# Mutating a nanobody against a bacterial nucleotidyl transferase domain

The target, a bacterial polymerase nucleotidyl transferase domain-containing protein: MAKNKLSKIRPAIKKYVVELGKIGIRPLKVIVYGSYATGKVHAGSDIDLVVISKDLVKWPPIERLQILSRATFNVDAPLEVIGYTPKEIAKNGDRSIFWEEVTHTGKEVFKKTA

The starting nanobody: QVQLVESGGGVVQAGGSLRLSCAASGSTFSKLNMAWYRQAPGNVRRLVAAILARSGFTNYEDSVRGRFTISRDNAENTVSLQMNSLKPEDTAIYYCNVLAGGPGLPEGYDSWGQGTQVTVSS

Structure prediction before any mutation:
Amino acid sequence: MAKNKLSKIRPAIKKYVVELGKIGIRPLKVIVYGSYATGKVHAGSDIDLVVISKDLVKWPPIERLQILSRATFNVDAPLEVIGYTPKEIAKNGDRSIFWEEVTHTGKEVFKKTA
Amino acid sequence: QVQLVESGGGVVQAGGSLRLSCAASGSTFSKLNMAWYRQAPGNVRRLVAAILARSGFTNYEDSVRGRFTISRDNAENTVSLQMNSLKPEDTAIYYCNVLAGGPGLPEGYDSWGQGTQVTVSS
Repeated sequence: MAKNKLSKIRPAIKKYVVELGKIGIRPLKVIVYGSYATGKVHAGSDIDLVVISKDLVKWPPIERLQILSRATFNVDAPLEVIGYTPKEIAKNGDRSIFWEEVTHTGKEVFKKTA
Repeated sequence: QVQLVESGGGVVQAGGSLRLSCAASGSTFSKLNMAWYRQAPGNVRRLVAAILARSGFTNYEDSVRGRFTISRDNAENTVSLQMNSLKPEDTAIYYCNVLAGGPGLPEGYDSWGQGTQVTVSS
């Protein structure tokens, strides 16, 4: 069921990537985590995303939450989004229990080609 | 639309603590990413702390990380900011709002409460 649930949210993710492009954020990757990654989706489940992009370096981490949240307004899906640069990922920039969840259970649902 | 009332501010000596509270009205509070902002005299309003609606994920401005804790209570429609180890540079009017709040956003997201004054004496 996880693959079926992921295929149903791909249109929303594609739309979200378009919205990010409008504000100058070009994801290298988008990773889904939480209930949609594990297949344990229930009523009220959000779509938890990590956006990886060099363009996020423009903002302090707290401002990224604001910018990424604003970009969900035109997407008809319950997205919850956090973001990192590739450099932050490479240096284990957030060694929280949260990042361990993303690395162990996350599913890549968008990757920039090339 | 969301109506917001901040409280809990006051005057405190450096090193002290305060707990700010934000009462929100509206049936959709549990779906809203929320934040605390502050505005020092002569400066723009800036993000201090944010909490996401569904996961409860939090993040902080670097200058307050480790000293401030944002929390939410969806049953009571409140957002709180526990402020420890306060410094004179934390002196500001503190506001709560949706995380996406600000100019140029959809109607209803550019509404602010009166804020609550925090003054930290050295």

Residues are numbered sequentially along each chain, not by an antibody scheme. All structures and binding effects here are computed rather than measured.

The site has a helical part, including target I62, L65, Q66, S69, R70 and F73, beside a strand carrying E80 and I82 and a loop carrying D46. The nanobody's CDR3 and framework meet the helical part, its CDR2 extends across to the strand and loop, and N33 of its CDR1 hydrogen-bonds to target S69.

Each design is made from, and compared with, the best one so far, called the reference. Mutations always refer to the binder.

## G102K

Binder G102, in CDR3, only grazes target R70. Predicted affinity improves over the reference, here the starting nanobody.

The lysine finds no steady partner, while binder N33 loses its hydrogen bond to target S69 and binder L105 leaves target R70. These contacts do not explain the gain, though replacing a flexible glycine may alter the loop's preferred shape. G102K is carried forward.

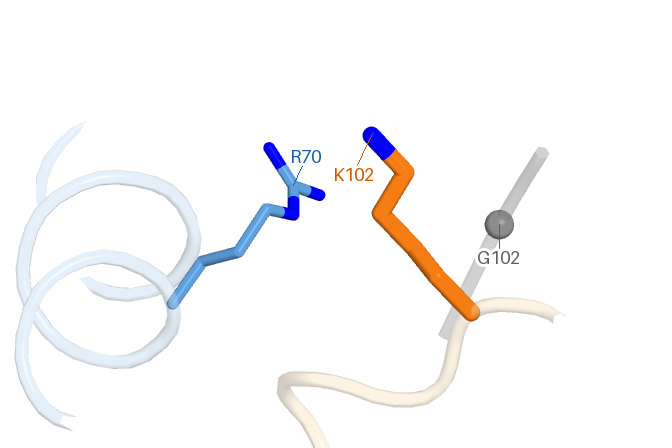
G102K near target R70, with the old side chain gray, the new one orange and target residues blue. Only one of the repeated predictions is pictured each time, with dashes for its possible hydrogen bonds; the text follows the consensus of the predictions, so the two can differ.

## S55Y+L99F

Binder S55, in CDR2, forms backbone and side-chain hydrogen bonds with target E80. Binder L99, in CDR3, lies against target L65 and Q66, with a backbone hydrogen bond to Q66. This variant is predicted to bind much worse.

No reliable pose emerges. Either aromatic ring could crowd a closely fitted position, but this design cannot separate their effects.

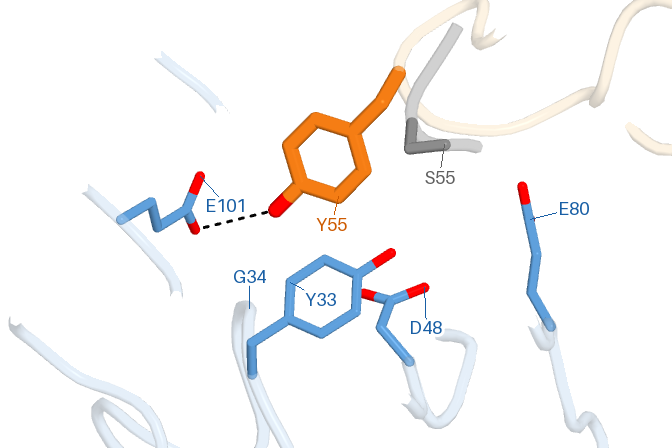
S55Y with target Y33, D48 and E80 among the residues drawn.

## N33T

In the reference, binder N33 of CDR1 just brushes target S69 and E80. With threonine here, computed affinity declines sharply.

T33 gains a hydrogen bond to target E80, but binder F57 leaves target L65, and binder L99 loses its backbone bond to target Q66. The branched side chain may satisfy E80 at the expense of the fit along the helix. A new hydrogen bond can cost more than it brings.

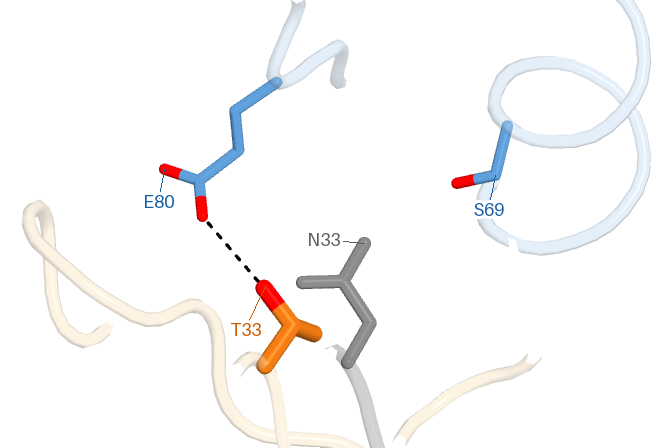
N33T beside target S69 and E80.

## N33S+R54T

Binder N33 makes only glancing contact with target S69 and E80. Binder R54, in CDR2, rests against target D46 and D48, forms a salt bridge with D48 and hydrogen-bonds to E80 through its backbone. The pair improves predicted affinity over the reference.

S33 only skims target E80. T54 gives up the salt bridge, but keeps the backbone bond and adds a hydrogen bond to target D46. Short hydroxyl side chains may let the loops settle closer, and they have less freedom to lose on binding. Neither mutation can be credited alone, and both join G102K in the new reference.

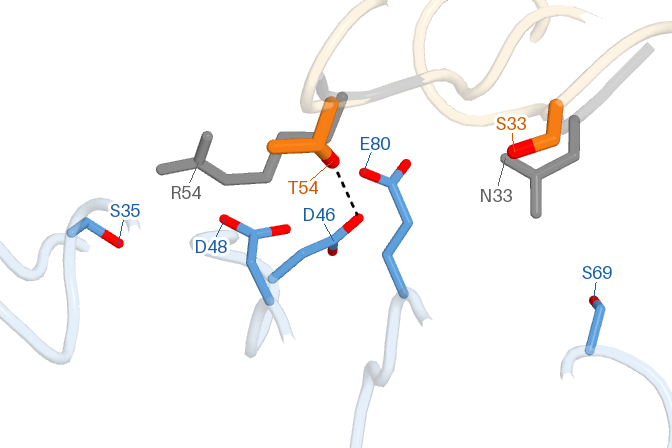
N33S+R54T with target D46, D48, S69 and E80 among the residues drawn.

## S33T+A100K

Binder S33 lightly touches target E80, and binder A100, in CDR3, nestles against target S69 and F73. The variant is expected to bind far more weakly.

T33 again bonds to target E80, K100 makes a backbone bond to target Q66, and binder T54 gains a bond to target D48. However, binder Y37 loses its hydrogen bond to target Q66, binder A50 leaves target I62, and T54 loses its backbone bond to E80. Threonine at 33 has already fared badly alone, so the lysine's share is unclear.

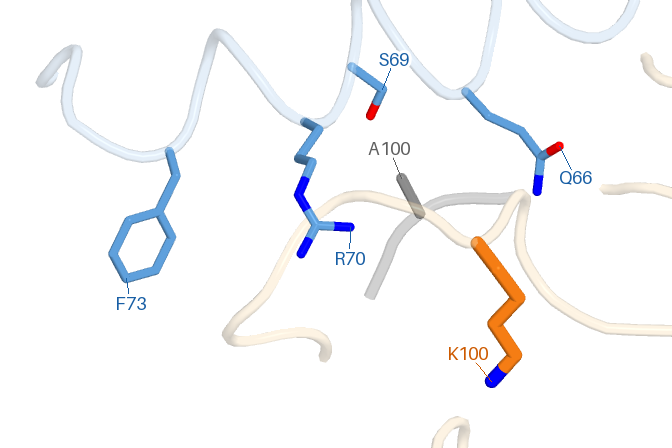
A100K among target Q66, S69, R70 and F73.

## S33L+L99Y

Binder S33 sits at the edge of target E80, while binder L99 holds target L65 and Q66. For this variant, modelled affinity drops steeply.

The pose shifts, bringing L33 against target Q66 and Y99 against target S69 and R70. Binder A50 parts from target I62, and binder K102, which meets target F73 in the current reference, loses that packing. The larger side chains probably cannot both fit the original arrangement.

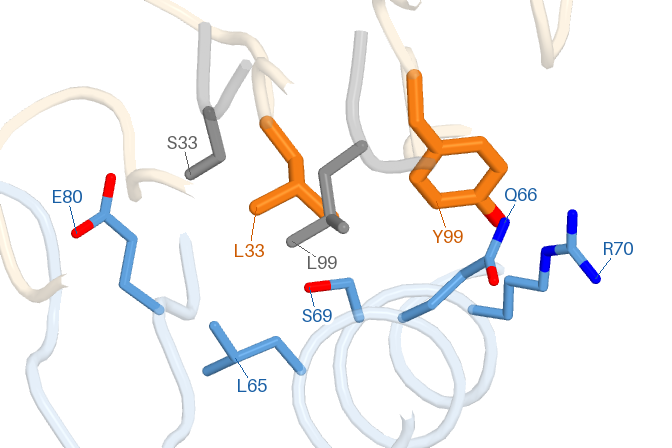
S33L+L99Y with target L65, Q66, S69, R70 and E80.

## L99F

Here binder L99, which contacts target L65 and Q66, changes alone. Predicted affinity falls far below that of the reference.

F99 reaches the same residues, and binder T54 gains a bond to target D48. But the backbone bond from position 99 to target Q66 disappears, along with binder Y37's bond to Q66 and binder K102's packing against target F73. Both side chains are hydrophobic, so shape is the likely problem: the ring seems to disturb the bonding around Q66.

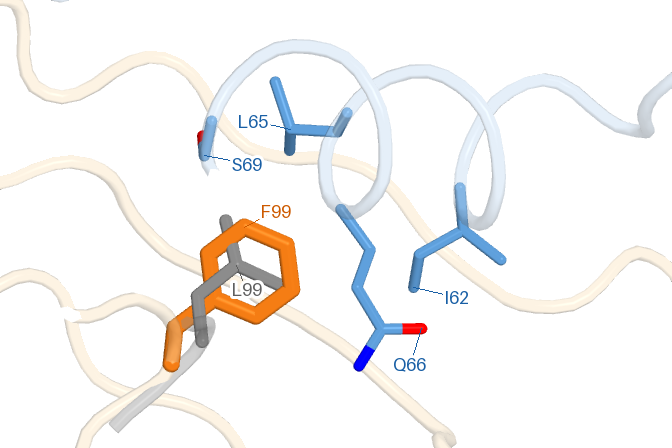
L99F among target I62, L65, Q66 and S69.

## S33K+L99F

Binder S33 grazes target E80, and binder L99 leans on target L65 and Q66. This variant is predicted to bind the target much less well.

K33 merely brushes target S69 and E80, forming no salt bridge. F99 still touches L65 and Q66, but its backbone bond and binder Y37's bond to Q66 are again missing. L99F could account for the loss by itself, and the lysine does not rescue it.

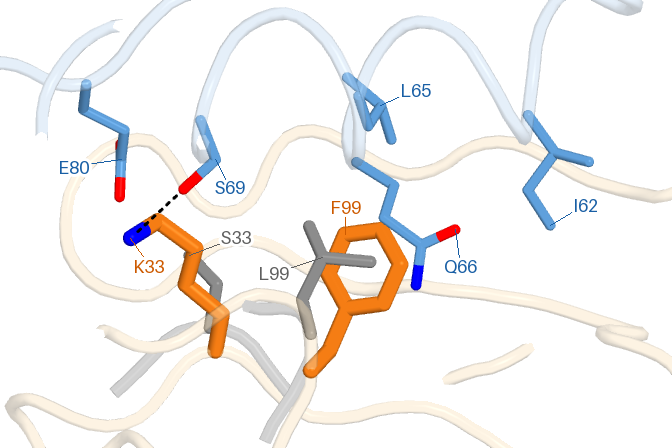
S33K+L99F with target I62, L65, Q66, S69 and E80.

## L52R+A100H

Binder L52, in CDR2, lies against target E80, and binder A100 against target S69 and F73. With both replaced, computed affinity declines heavily.

The model finds no dependable pose. Arginine might seem a natural partner for glutamate, but a salt bridge needs room and suitable geometry. Either it or the histidine may be too large for its place.

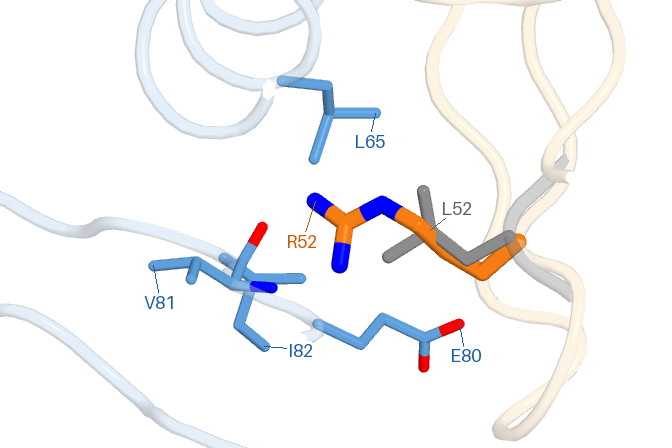
L52R, laid onto the reference pose, with target L65, E80, V81 and I82.

## S33Y+N59F

Binder S33 has only a faint contact with target E80, and binder N59, in CDR2, rests on target P61 and I62. Predicted affinity is greatly diminished.

The binder's new Y33 presses against target E80, while F59 reaches the hydrophobic target residues I62, L65 and I82. That looks attractive locally, but binder A53 and T54 lose their backbone bonds to E80, and binder Y37 loses its bond to target Q66. One or both rings may wedge the surfaces apart.

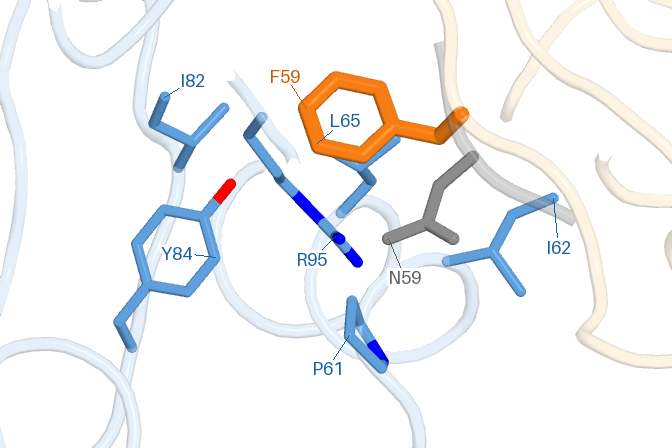
N59F with target P61, I62, L65 and I82 among the residues drawn.

## T58A

Binder T58, in CDR2, has no lasting contact with the target. The alanine variant is predicted to bind about as well.

A58 makes no steady contact either, so this side chain probably contributes little, although both its neighbors touch the target. The reference keeps threonine.

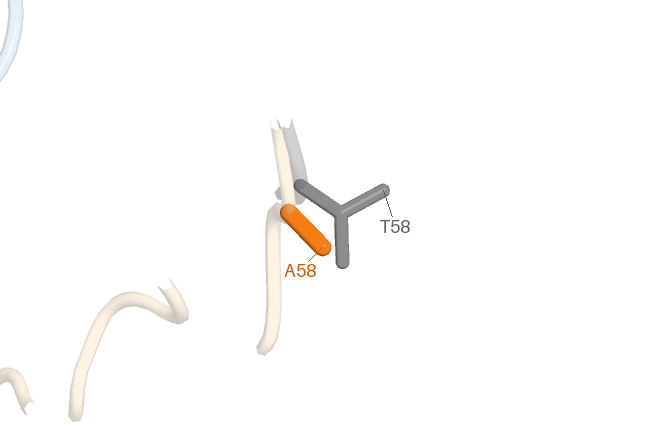
T58A, with no target residue close enough to draw.

## S55N+A100I

Binder S55 touches target Y33 and hydrogen-bonds to target E80, while binder A100 fits against target S69 and F73. For this variant, expected affinity falls a long way.

No trustworthy pose is found. Asparagine is still polar but has a different reach from serine, and isoleucine adds branched bulk against the helix. Either could be responsible.

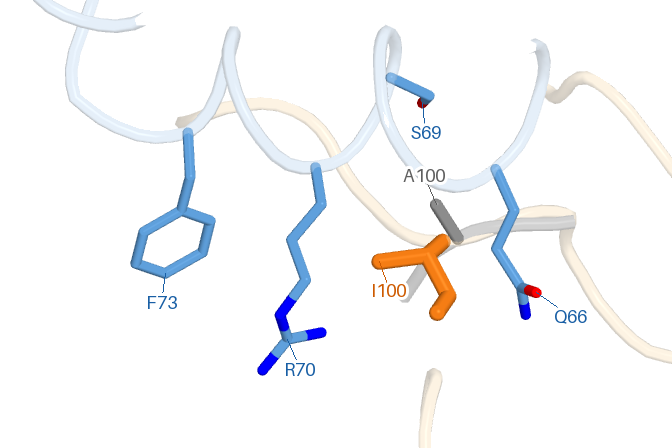
A100I among target Q66, S69, R70 and F73.

## A50T+K102R

Binder A50, in CDR2, touches target I62. Binder K102 lies against target F73 and hydrogen-bonds to its backbone. Modelled affinity ends up far below the reference's.

The complex has no convincing pose, even though both changes look mild. Threonine may crowd I62, or arginine's broad tip may fail to reproduce lysine's bond. The design does not tell us which.

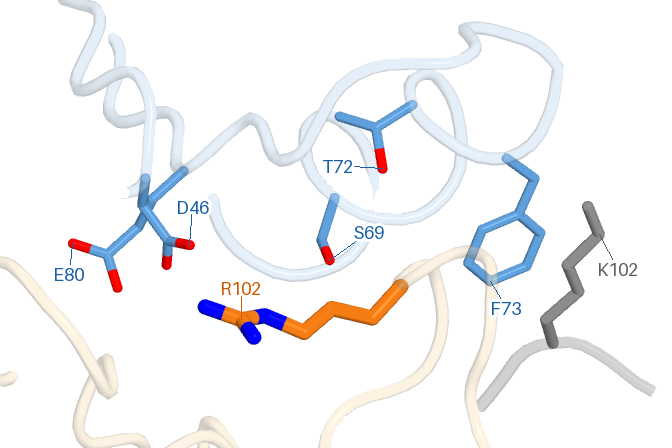
K102R, laid onto the reference pose, with target S69, T72 and F73 among the residues drawn.

## G56K

Binder G56, in CDR2, makes no steady target contact. The lysine variant is expected to bind about equally well.

K56 also finds no partner and probably points into solvent, where a long charged chain is easily accommodated. It is not carried forward.

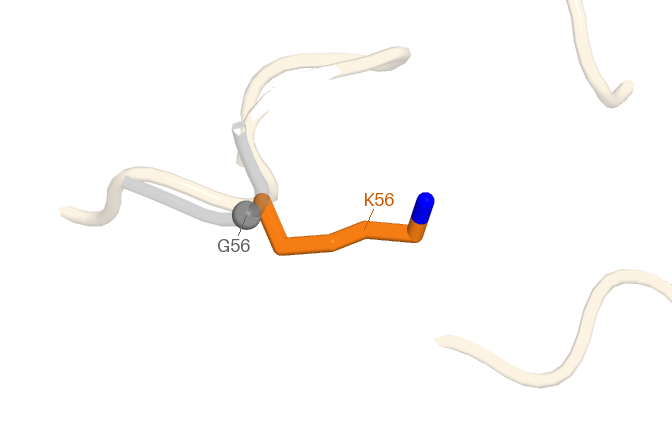
G56K, with no target residue near enough to show.

## F57Q+L99M

Binder F57, in CDR2, covers target L65, I82 and F98, and binder L99 meets target L65 and Q66. With this pair, predicted affinity declines severely.

No reliable pose remains. Glutamine is a poor chemical match for a hydrophobic patch, and methionine lacks leucine's branched shape. Both original residues touch L65, so the pair may undermine the same patch from two sides, though their individual costs are unknown.

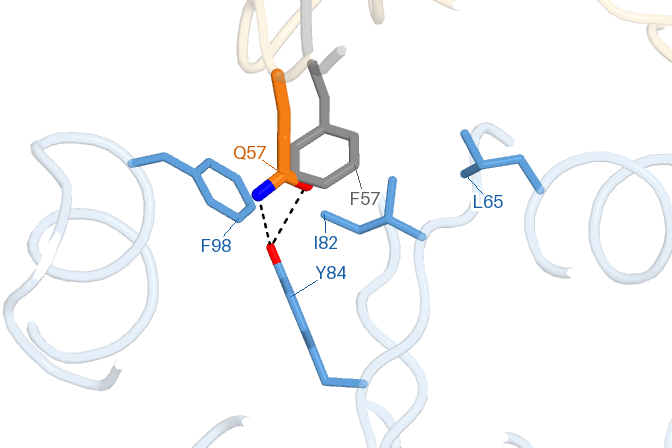
F57Q with target L65, I82, Y84 and F98.

## P106L

Binder P106, in CDR3, touches target F73 in the starting design but has no steady contact in the current reference. Computed affinity is retained with leucine.

L106 stays clear of the target too, suggesting that this part of the loop needs neither proline's rigidity nor extra hydrophobic surface. The reference is unchanged.

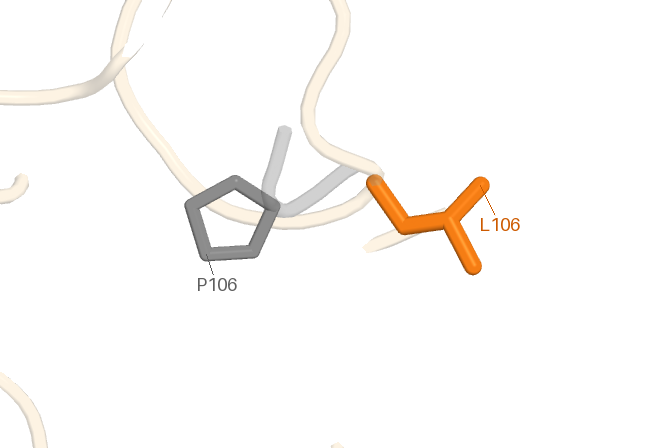
P106L, with the reference binder laid onto the new pose and no target residue close enough to draw.

## L52K

Binder L52, which rests against target E80, now changes alone. The variant is predicted to bind far worse.

As with the design containing L52R, no dependable pose emerges, and this time the loss belongs to position 52. A compact hydrophobic side chain seems to suit this spot better than a long cation, even beside an acidic residue.

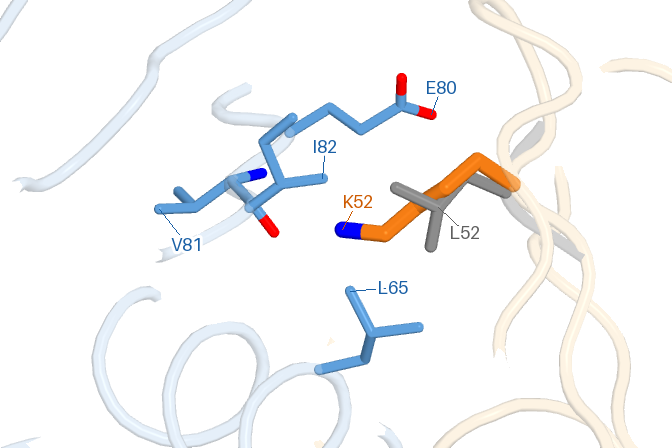
L52K, laid onto the reference pose, with target L65, E80, V81 and I82.

## Y109E

Binder Y109, in CDR3, has no stable target contact in the reference. With glutamate, predicted affinity holds steady.

E109 forms a hydrogen bond to target Q66 and a salt bridge with target R70, and binder A100 now touches R70 as well. Exposed polar contacts may only repay the cost of displacing water, which would explain the absence of a net gain. The mutation is not kept.

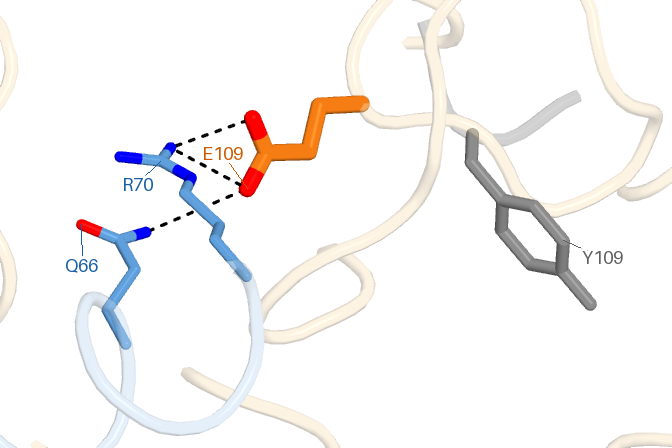
Y109E with target Q66 and R70, the reference binder laid onto the new pose.

## The best design overall

The best design carries N33S+R54T+G102K and is predicted to bind far better than the starting nanobody, in a well-defined modelled pose.

Its sequence: QVQLVESGGGVVQAGGSLRLSCAASGSTFSKLSMAWYRQAPGNVRRLVAAILATSGFTNYEDSVRGRFTISRDNAENTVSLQMNSLKPEDTAIYYCNVLAGKPGLPEGYDSWGQGTQVTVSS

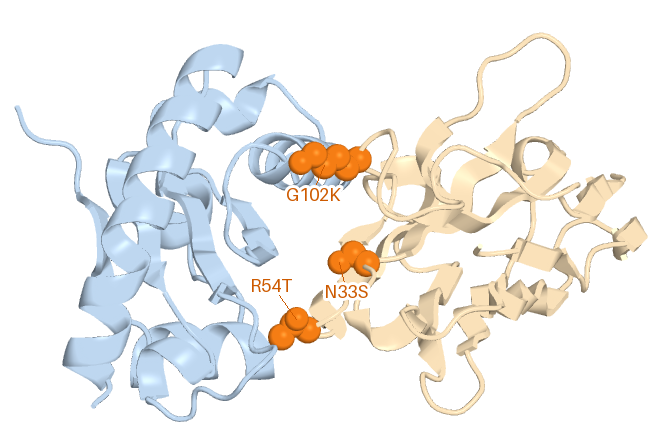
The whole final complex, with the target pale blue, the binder pale orange and the side chains that differ from the start as orange spheres.

## What this target wants from a binder

Along the target's helical surface, the predictions favor a close hydrophobic fit with the hydrogen bonds to Q66 intact. Binder L99 packs there and bonds through its backbone, while framework Y37 supplies a side-chain bond. Binder F57 covers target L65, I82 and F98, and binder L47, A50 and N59 surround target I62. At target F73, the favored arrangement has a small residue at binder 100 and lysine at 102, with P103 alongside.

Around target E80, the predictions favor leucine at binder 52, backbone hydrogen bonds from 53 to 55, and short hydroxyl side chains: serine at 55, and threonine at 54 to reach target D46. Serine at binder 33 belongs to this arrangement, although its benefit is seen only together with T54.

The clearest things to avoid are threonine at 33, phenylalanine at 99 and lysine at 52, each predicted to weaken binding greatly on its own. Larger residues at 50, 55, 59 and 100, glutamine at 57 and arginine at 102 are suspect, but appear only in pairs. Positions 56, 58, 106 and 109 tolerate the substitutions tried, without predicted gain. Overall, the predictions favor preserving the fit around target Q66 and E80 over adding new contacts that disturb it.